# Side-chain variants of a minibinder against an HPr domain

The target is the HPr domain of the multiphosphoryl transfer protein from Escherichia coli O157:H7.

Target sequence: MLTIQFLCPLPNGLHARPAWELKEQCSQWQSEITFINHRQNAKADAKSSLALIGTGTLFNDSCSLNISGSDEEQARRVLEEYIQVRFIDS

Starting minibinder sequence: DDKAIVAFLLTEILSVLKQIKKDKKKAEKLLMKLFKLFKKYLKPRPGEKIPRKEYSKLMRAEKKFSKKKGNVTAKEFIEILEVAVEVIAKRFP

Here is the predicted structure of the unmutated complex.
Amino acid sequence: MLTIQFLCPLPNGLHARPAWELKEQCSQWQSEITFINHRQNAKADAKSSLALIGTGTLFNDSCSLNISGSDEEQARRVLEEYIQVRFIDS
Amino acid sequence: DDKAIVAFLLTEILSVLKQIKKDKKKAEKLLMKLFKLFKKYLKPRPGEKIPRKEYSKLMRAEKKFSKKKGNVTAKEFIEILEVAVEVIAKRFP
């Protein structure tokens, strides 16, 4: 199991567009991917946009992605870059 | 205000989700009302290019839902709501 720790960078929180986009990025992998909001003590299947929205994640919330599976190494590398570069509100 | 529309639609979506395992008949009734809201707020305007394909997918899901009334599984409810989130995400980037 690999973990990506980050602060939610979205000024408007994890609403429909960023949740759907994150779900699409996570759905490309065979690994199980769990999103955790540490402030809310909320866990969500990162391959479900409804579950992600339901975490109530706000700007600067402490978050994790837990990645576990056969492709976890590549998934972690790609998803970490996505979070740093493309996981933004436009 | 697009942010208000998005917040409203997501609130209604989560309300349906809450009822799926608690009261399936109530969930069906709420989803039927929710489809009316989708038509009001998500329908592509003439000449508008986004998200015409995804909206069509959502309307086909409505047709299937209407045909299966009383026989819709929890999984099928969730699939419909996920399509709705996709339309909202693409309609209001």

All structures and effects on binding described here are predicted by computation, and none is measured in an experiment.

1. The first round makes the swap Leu81Phe in the starting design, and predicted affinity falls. Both side chains rest against target Leu50 from the binder's fourth helix. With phenylalanine, however, binder Glu82 and Val85 stop packing against that leucine, although the backbone of binder Ala89 gains a hydrogen bond to target Arg17. The larger ring may crowd its neighbours away from Leu50. The starting design remains the parent sequence, the best so far and the basis for the next swap.

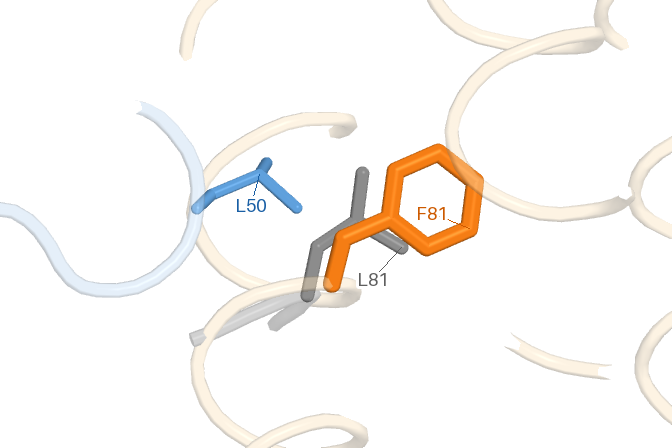
Leu81Phe beside target Leu50, with the old side chain in gray, the new one in orange and the target residue in blue. These views use one predicted model apiece and draw its polar contacts as dashes; the description keeps to bonds found in a majority of the models.

2. Lys3His+Ile88Tyr is predicted to impair binding severely. In the parent sequence, Lys3 on the first helix grazes target Asn12, and Ile88 on the fourth lies against target Ala16. The variant cannot be placed reliably on the target, so its contacts are unknown. Tyrosine may be too bulky for the space beside Ala16, but the effects of the two swaps cannot be separated.

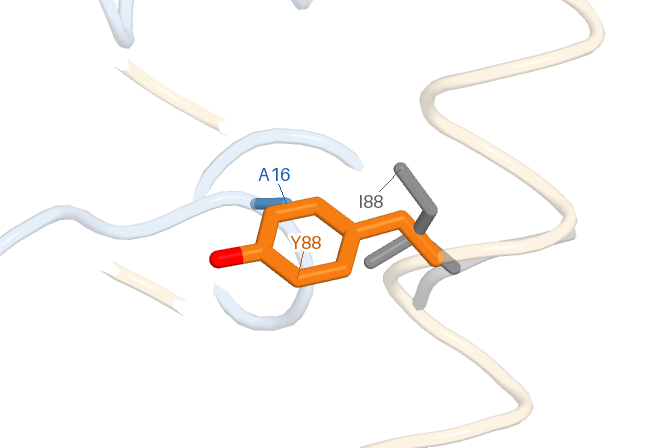
Ile88Tyr shown with target Ala16.

3. With Glu86Phe, predicted affinity falls. This fourth-helix position touches target Trp20 with either side chain, so the aromatic ring finds no new partner. Meanwhile binder Leu10 loses target Ile53, and binder Glu82 loses hydrogen bonds to target Ser49 and the backbone of Leu50. The cost may come from a small shift in how the binder sits.

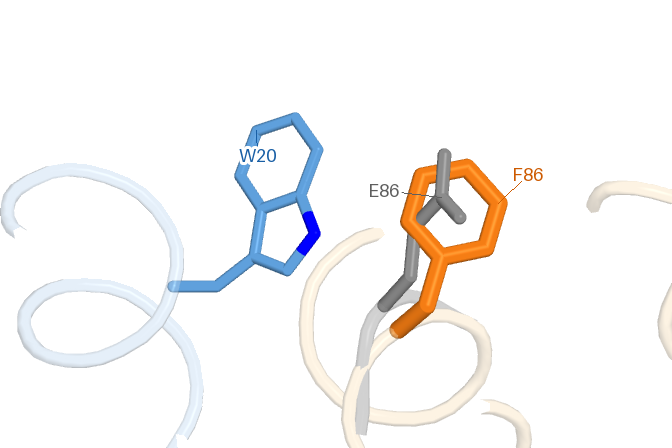
Glu86Phe shown with target Trp20.

4. Lys3Arg+Val6Glu raises predicted affinity sharply and becomes the parent sequence. On the first helix, Val6 only brushes target Ala16, whereas Glu6 packs against target His15 and hydrogen-bonds to both that histidine and the Ala16 backbone. A carboxylate is well suited to accepting such bonds. Arg3 only skims target Asn12 and His15. Elsewhere, binder Leu14 reaches target Gly54, binder Ala89 reaches Ala16, and the backbone of binder Pro93 bonds to target Arg17, while binder Lys90 leaves target Trp20. The contacts point to Glu6, though neither swap is tested alone.

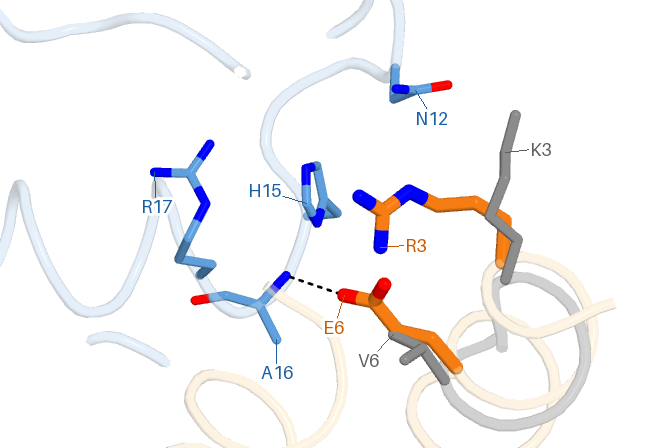
Lys3Arg+Val6Glu shown with target Asn12, His15, Ala16 and Arg17.

5. Pro93Glu, at the binder's C-terminus, is predicted to impair binding. Glutamate might be expected to pair with target Arg17, but it merely lies against it, and the backbone hydrogen bond made by proline disappears. Binder Glu6 also loses its hydrogen bond to target His15. These losses appear to outweigh new contacts from binder Arg3 to target Asn12 and from binder Leu10 to His15.

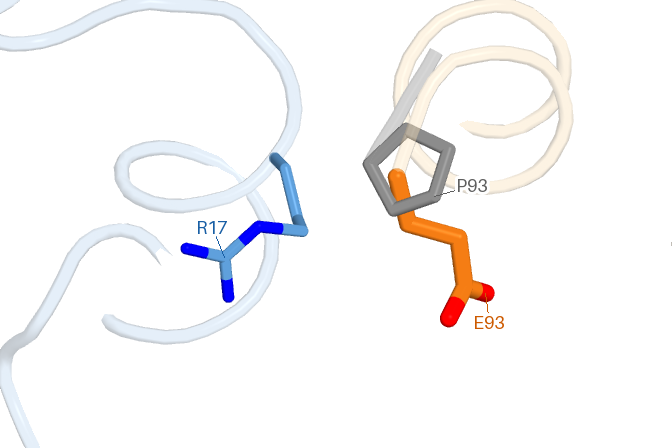
Pro93Glu shown with target Arg17.

6. Predicted affinity falls with Tyr55Leu+Ile88Leu. Position 55, on the binder's third helix, has no lasting contact with the target in either form. At position 88, leucine only grazes target Ala16, suggesting that the branching of isoleucine fits better. Binder Leu10 also trades Ala16 for target His15, and contacts with target Gly54 and Arg17 are lost, despite gains at Leu50 and Trp20. An effect of Tyr55Leu on the binder's fold cannot be excluded.

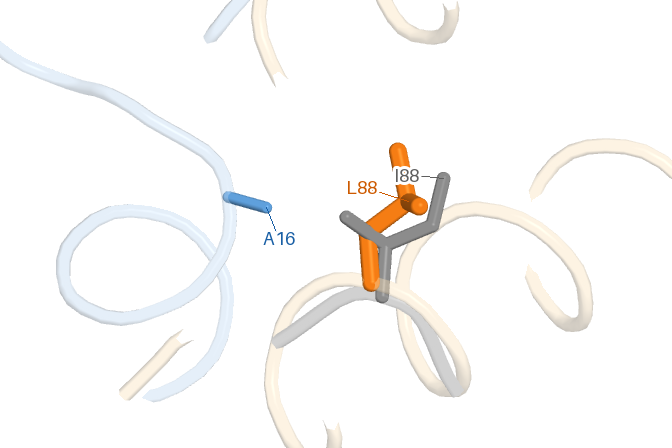
Ile88Leu shown with target Ala16.

7. Glu82Thr+Val85Asn, both on the fourth helix, brings a steep fall in predicted affinity. Glu82 hydrogen-bonds to target Ser48 and Ser49 and to the backbone of Ser49 and Leu50, whereas the shorter threonine hardly reaches Leu50. Val85 packs against target Leu50 and Ile53; asparagine keeps Leu50 and bonds to Ser49 but gives up Ile53. Packing against target Gly54 and Arg17 is also lost. A polar amide is plausibly a poor cover for the hydrophobic patch formed by Leu50 and Ile53.

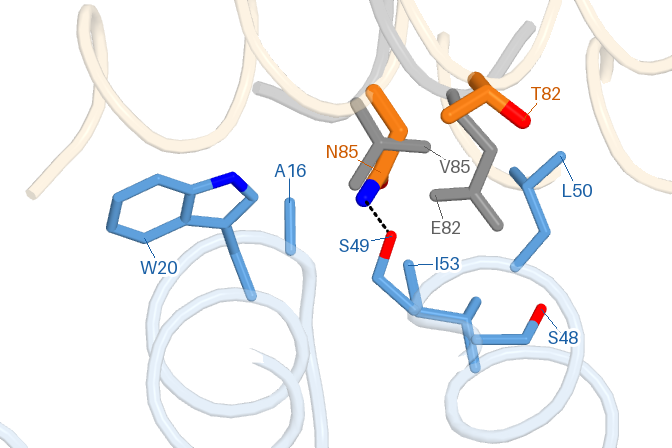
Glu82Thr+Val85Asn shown with target Ala16, Trp20, Ser48, Ser49, Leu50 and Ile53.

8. Glu82Thr alone leaves predicted affinity about the same, and the parent sequence stands. The glutamate's hydrogen bonds again vanish, with threonine only brushing target Ser49 and Leu50. Binder Val85 loses Leu50, while binder Lys90 regains target Trp20. Those bonds may bring little net benefit, perhaps because a carboxylate must shed water to form them. The fall in round 7 therefore seems to depend on Val85Asn, alone or in combination with the threonine.

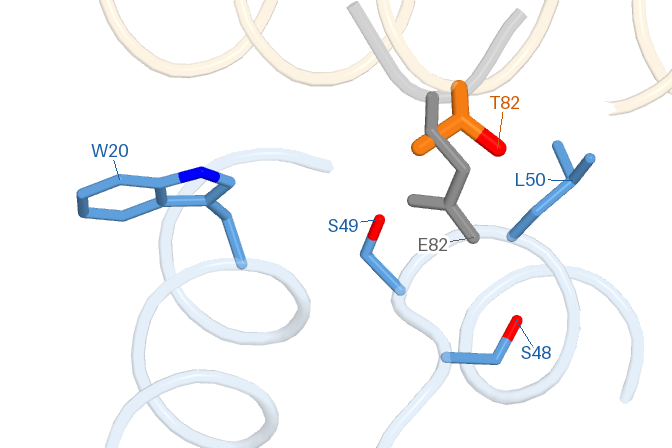
Glu82Thr shown with target Trp20, Ser48, Ser49 and Leu50.

9. Val85Ile+Ile88Ala makes no appreciable difference to predicted binding and is not kept. Ile85 retains target Leu50 and Ile53 and, with its extra carbon, also reaches Ala16 and Ser49. The small Ala88 largely withdraws from Ala16, while binder Arg3 and Glu6 add contacts around target Asn12, His15 and Ala16. A gain at position 85 may offset a loss at 88, although both swaps could simply be neutral.

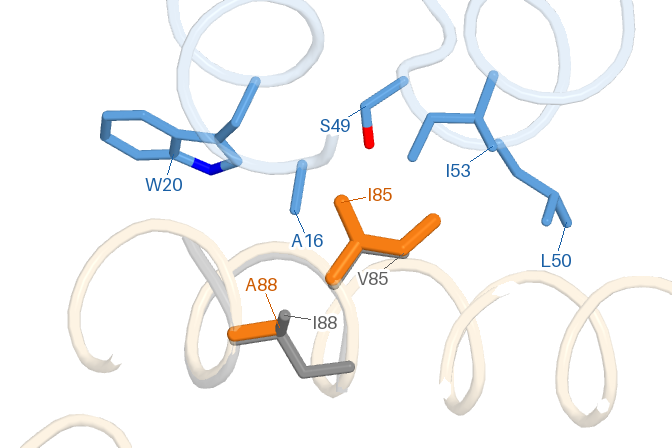
Val85Ile+Ile88Ala shown with target Ala16, Trp20, Ser49, Leu50 and Ile53.

10. Ala89Phe is predicted to impair binding greatly. From the fourth helix, both residues touch target Ala16, Arg17 and Trp20, but the binder sits differently with the ring present. Binder Glu6 loses its hold on target His15 and the Ala16 backbone and instead forms a salt bridge with target Arg17, whose positive charge now lies close to that of binder Arg3. Alanine's small size probably permits a close approach that phenylalanine obstructs.

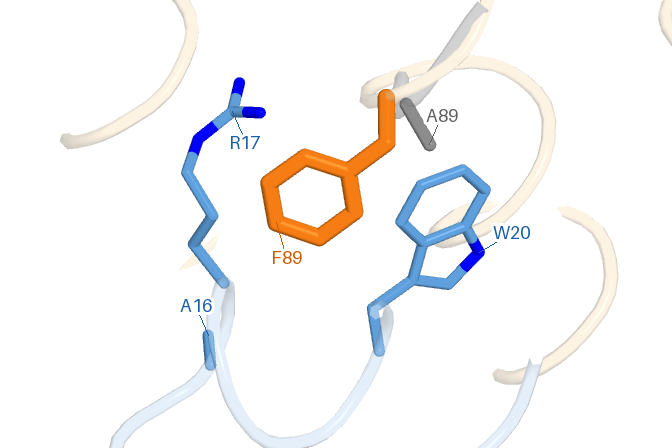
Ala89Phe shown with target Ala16, Arg17 and Trp20, with the old binder superimposed on the new pose.

11. With Glu82Asn+Ile88Ser, predicted affinity falls markedly. Asn82 still rests on target Leu50 but makes none of the glutamate's hydrogen bonds, and Ser88 scarcely meets target Ala16. Binder Pro93 loses its backbone bond to target Arg17, though binder Arg3 and Glu6 gain contacts. Since Thr82 is tolerated, as is Ala88 alongside Ile85, the cause may be a small polar residue at 88 with no larger neighbour to compensate. Asn82 may also carry a cost of its own.

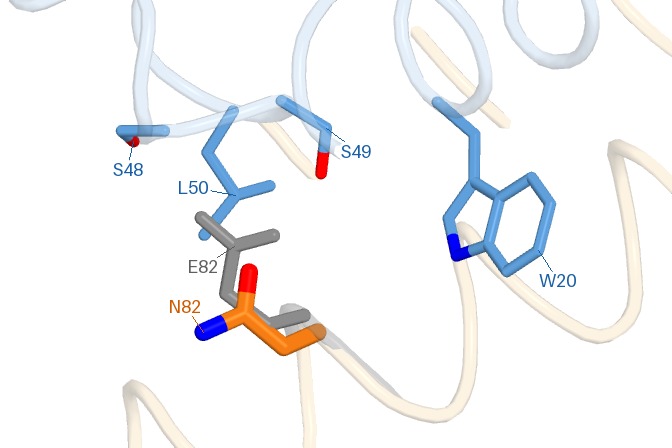
Glu82Asn shown with target Trp20, Ser48, Ser49 and Leu50.

12. Predicted affinity rises slightly with Leu17Arg, which is carried into the parent sequence. On the binder's first helix, Leu17 hardly reaches target Leu50, whereas the longer arginine packs against it, presumably using its aliphatic stem and leaving its charge exposed to water. Binder Ile78 gains contact with Leu50 as binder Val85 loses it, and binder Lys90 settles against target Trp20.

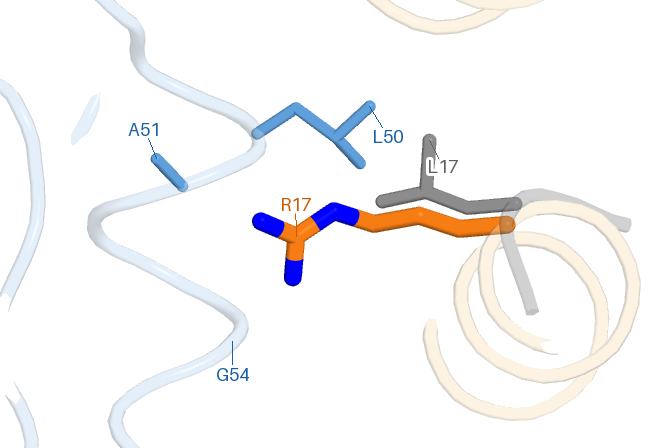
Binder Leu17Arg shown with target Leu50, Ala51 and Gly54.

13. Glu6Gln+Leu14Met, both on the first helix, is predicted to impair binding severely. Gln6 preserves the hydrogen bonds to target His15 and the Ala16 backbone but lacks the charge and no longer packs against the histidine. Met14 keeps target Ile53 and exchanges Gly54 for Leu50. Other binder residues lose contacts with target Ile53, Trp20 and Arg17 and gain them at His15 and Ala16. A neutral amide may be a weaker partner here than a carboxylate, but methionine could share responsibility.

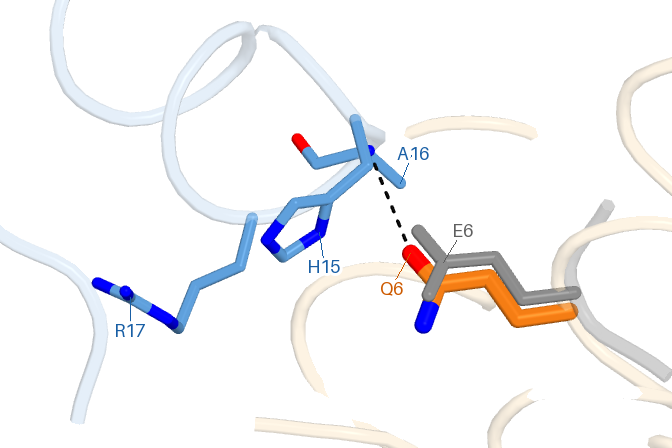
Glu6Gln shown with target His15, Ala16 and Arg17.

14. Lys69Leu+Val85Ile is predicted to improve binding slightly, and both swaps enter the parent sequence. Position 69 lies in a binder loop and has no persistent target contact before or after. Val85 by now packs only against target Ile53, whereas Ile85 spans Ala16, Ser49, Leu50 and Ile53. Binder Glu82 exchanges its hydrogen bond to the Ser49 side chain for packing. Fuller hydrophobic coverage, this time with Ile88 retained, is a likely explanation, although Val85Ile is not tested alone.

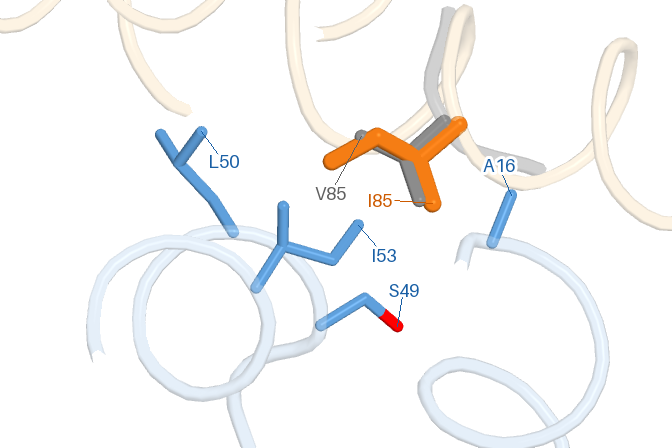
Val85Ile shown with target Ala16, Ser49, Leu50 and Ile53.

15. After Leu14Gln, predicted affinity is essentially unchanged, and leucine stays. The first-helix leucine packs against target Ile53, while glutamine instead hydrogen-bonds to the backbone of target Leu50. Binder Arg17 additionally reaches target Ala51. The polar contact appears to be a roughly even exchange for the hydrophobic one.

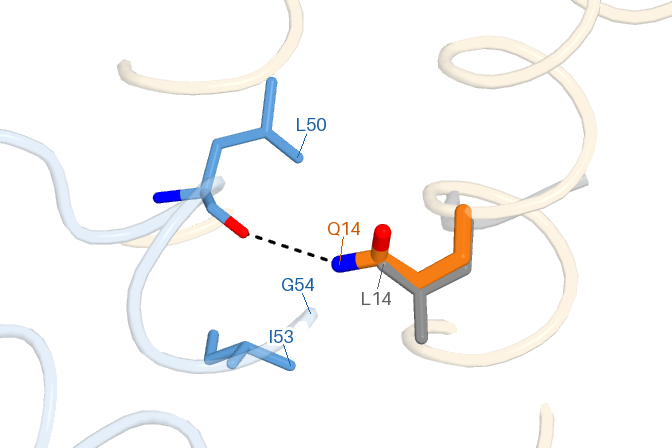
Leu14Gln shown with target Leu50, Ile53 and Gly54.

16. Lys26Ile+Arg91Tyr has little effect on predicted binding and is not retained. These positions, on the binder's second and fourth helices respectively, make no sustained contact with the target in either form. Binder Leu10 loses its packing against target Ile53, with no evident cost.

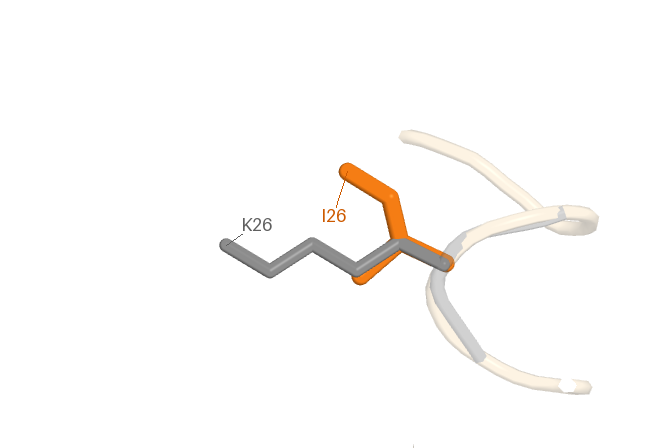
Lys26Ile, with no target residue near enough to be drawn.

17. Predicted affinity holds about level with Ile78Lys+Lys90Phe, so the parent sequence stands. Both fourth-helix positions keep their partners, target Leu50 for 78 and target Trp20 for 90, and binder Leu14 regains target Gly54. Lysine's methylene chain can plausibly stand in for a hydrophobic side chain at either site, although opposing effects could also cancel.

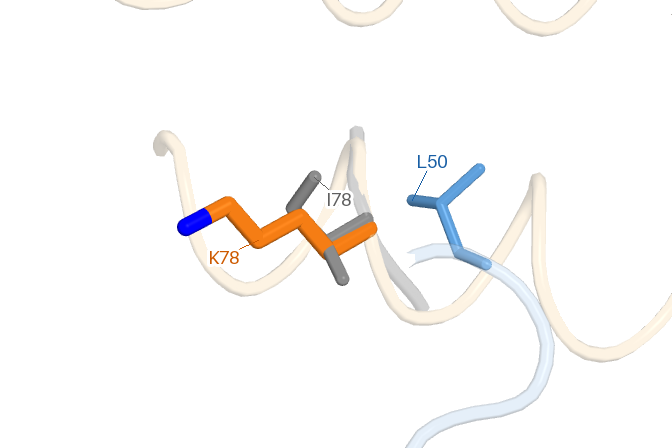
Ile78Lys shown with target Leu50.

18. Glu6Leu+Arg17Ala, both on the binder's first helix, causes a large fall in predicted affinity. Leu6 still lies against target His15, but its side chain cannot hydrogen-bond to that residue or to the Ala16 backbone. Binder Ala17 keeps contact with target Leu50, while binder Ile78 loses it and binder Leu10 loses target Ile53. Because arginine brings only a slight predicted gain in round 12, the missing carboxylate is the likelier main cause, though the swaps are not separated.

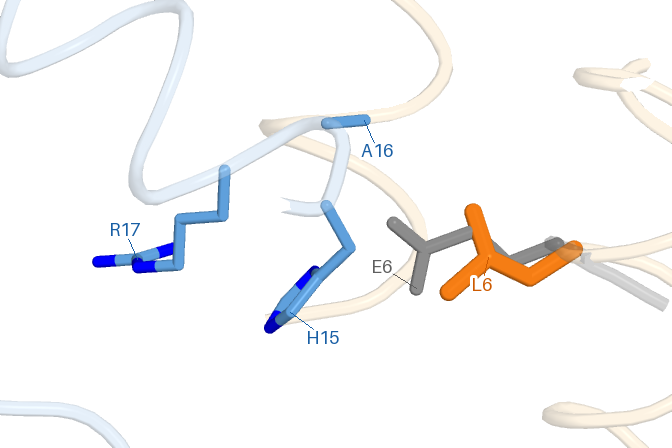
Glu6Leu shown with target His15, Ala16 and Arg17.

The best design overall is that of round 14, which carries Lys3Arg+Val6Glu+Leu17Arg+Lys69Leu+Val85Ile. Its predicted affinity is far above that of the starting design, and its interface is modelled with confidence.

Final sequence: DDRAIEAFLLTEILSVRKQIKKDKKKAEKLLMKLFKLFKKYLKPRPGEKIPRKEYSKLMRAEKKFSKKLGNVTAKEFIEILEVAIEVIAKRFP

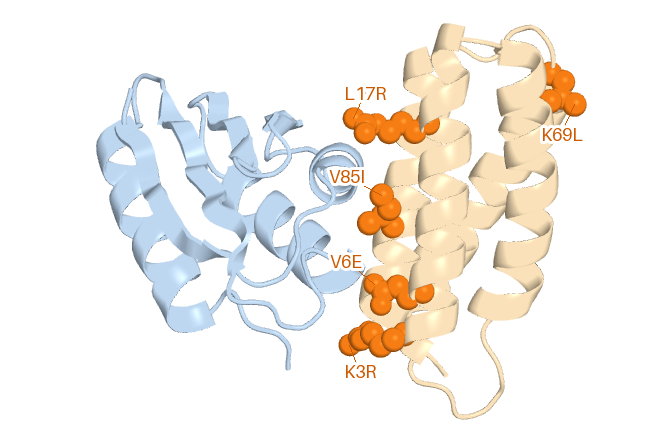
The whole final complex, with the target in pale blue, the binder in pale orange and the side chains that differ from the start as orange spheres.

Against this target, the predictions favor a binder that combines a polar anchor on its first helix with closely fitted packing from its first and fourth. The anchor is glutamate at position 6, hydrogen-bonded to target His15 and the Ala16 backbone. It arrives with the largest predicted gain, and variants carrying glutamine or leucine there fare far worse, although each comparison includes a second swap.

For packing, the predictions favor a branched hydrophobic residue at binder position 85, with isoleucine covering target Ala16, Leu50 and Ile53 most fully. They also favor isoleucine at 88 beside Ala16, leucine at 81 against Leu50, and a small alanine at 89 against target Ala16, Arg17 and Trp20. Binder Leu10 completes this surface, and arginine at binder position 17 adds a little by reaching Leu50. There is more freedom at binder position 82, where threonine can replace glutamate despite the lost hydrogen bonds, at 14, which accepts glutamine, and apparently at 78 and 90.

The predictions argue against phenylalanine at binder positions 81, 86 and especially 89, and against glutamate in place of Pro93. On the less direct evidence of paired swaps, they also argue against removing the carboxylate at 6, placing asparagine at 85, or putting tyrosine, serine or leucine at 88.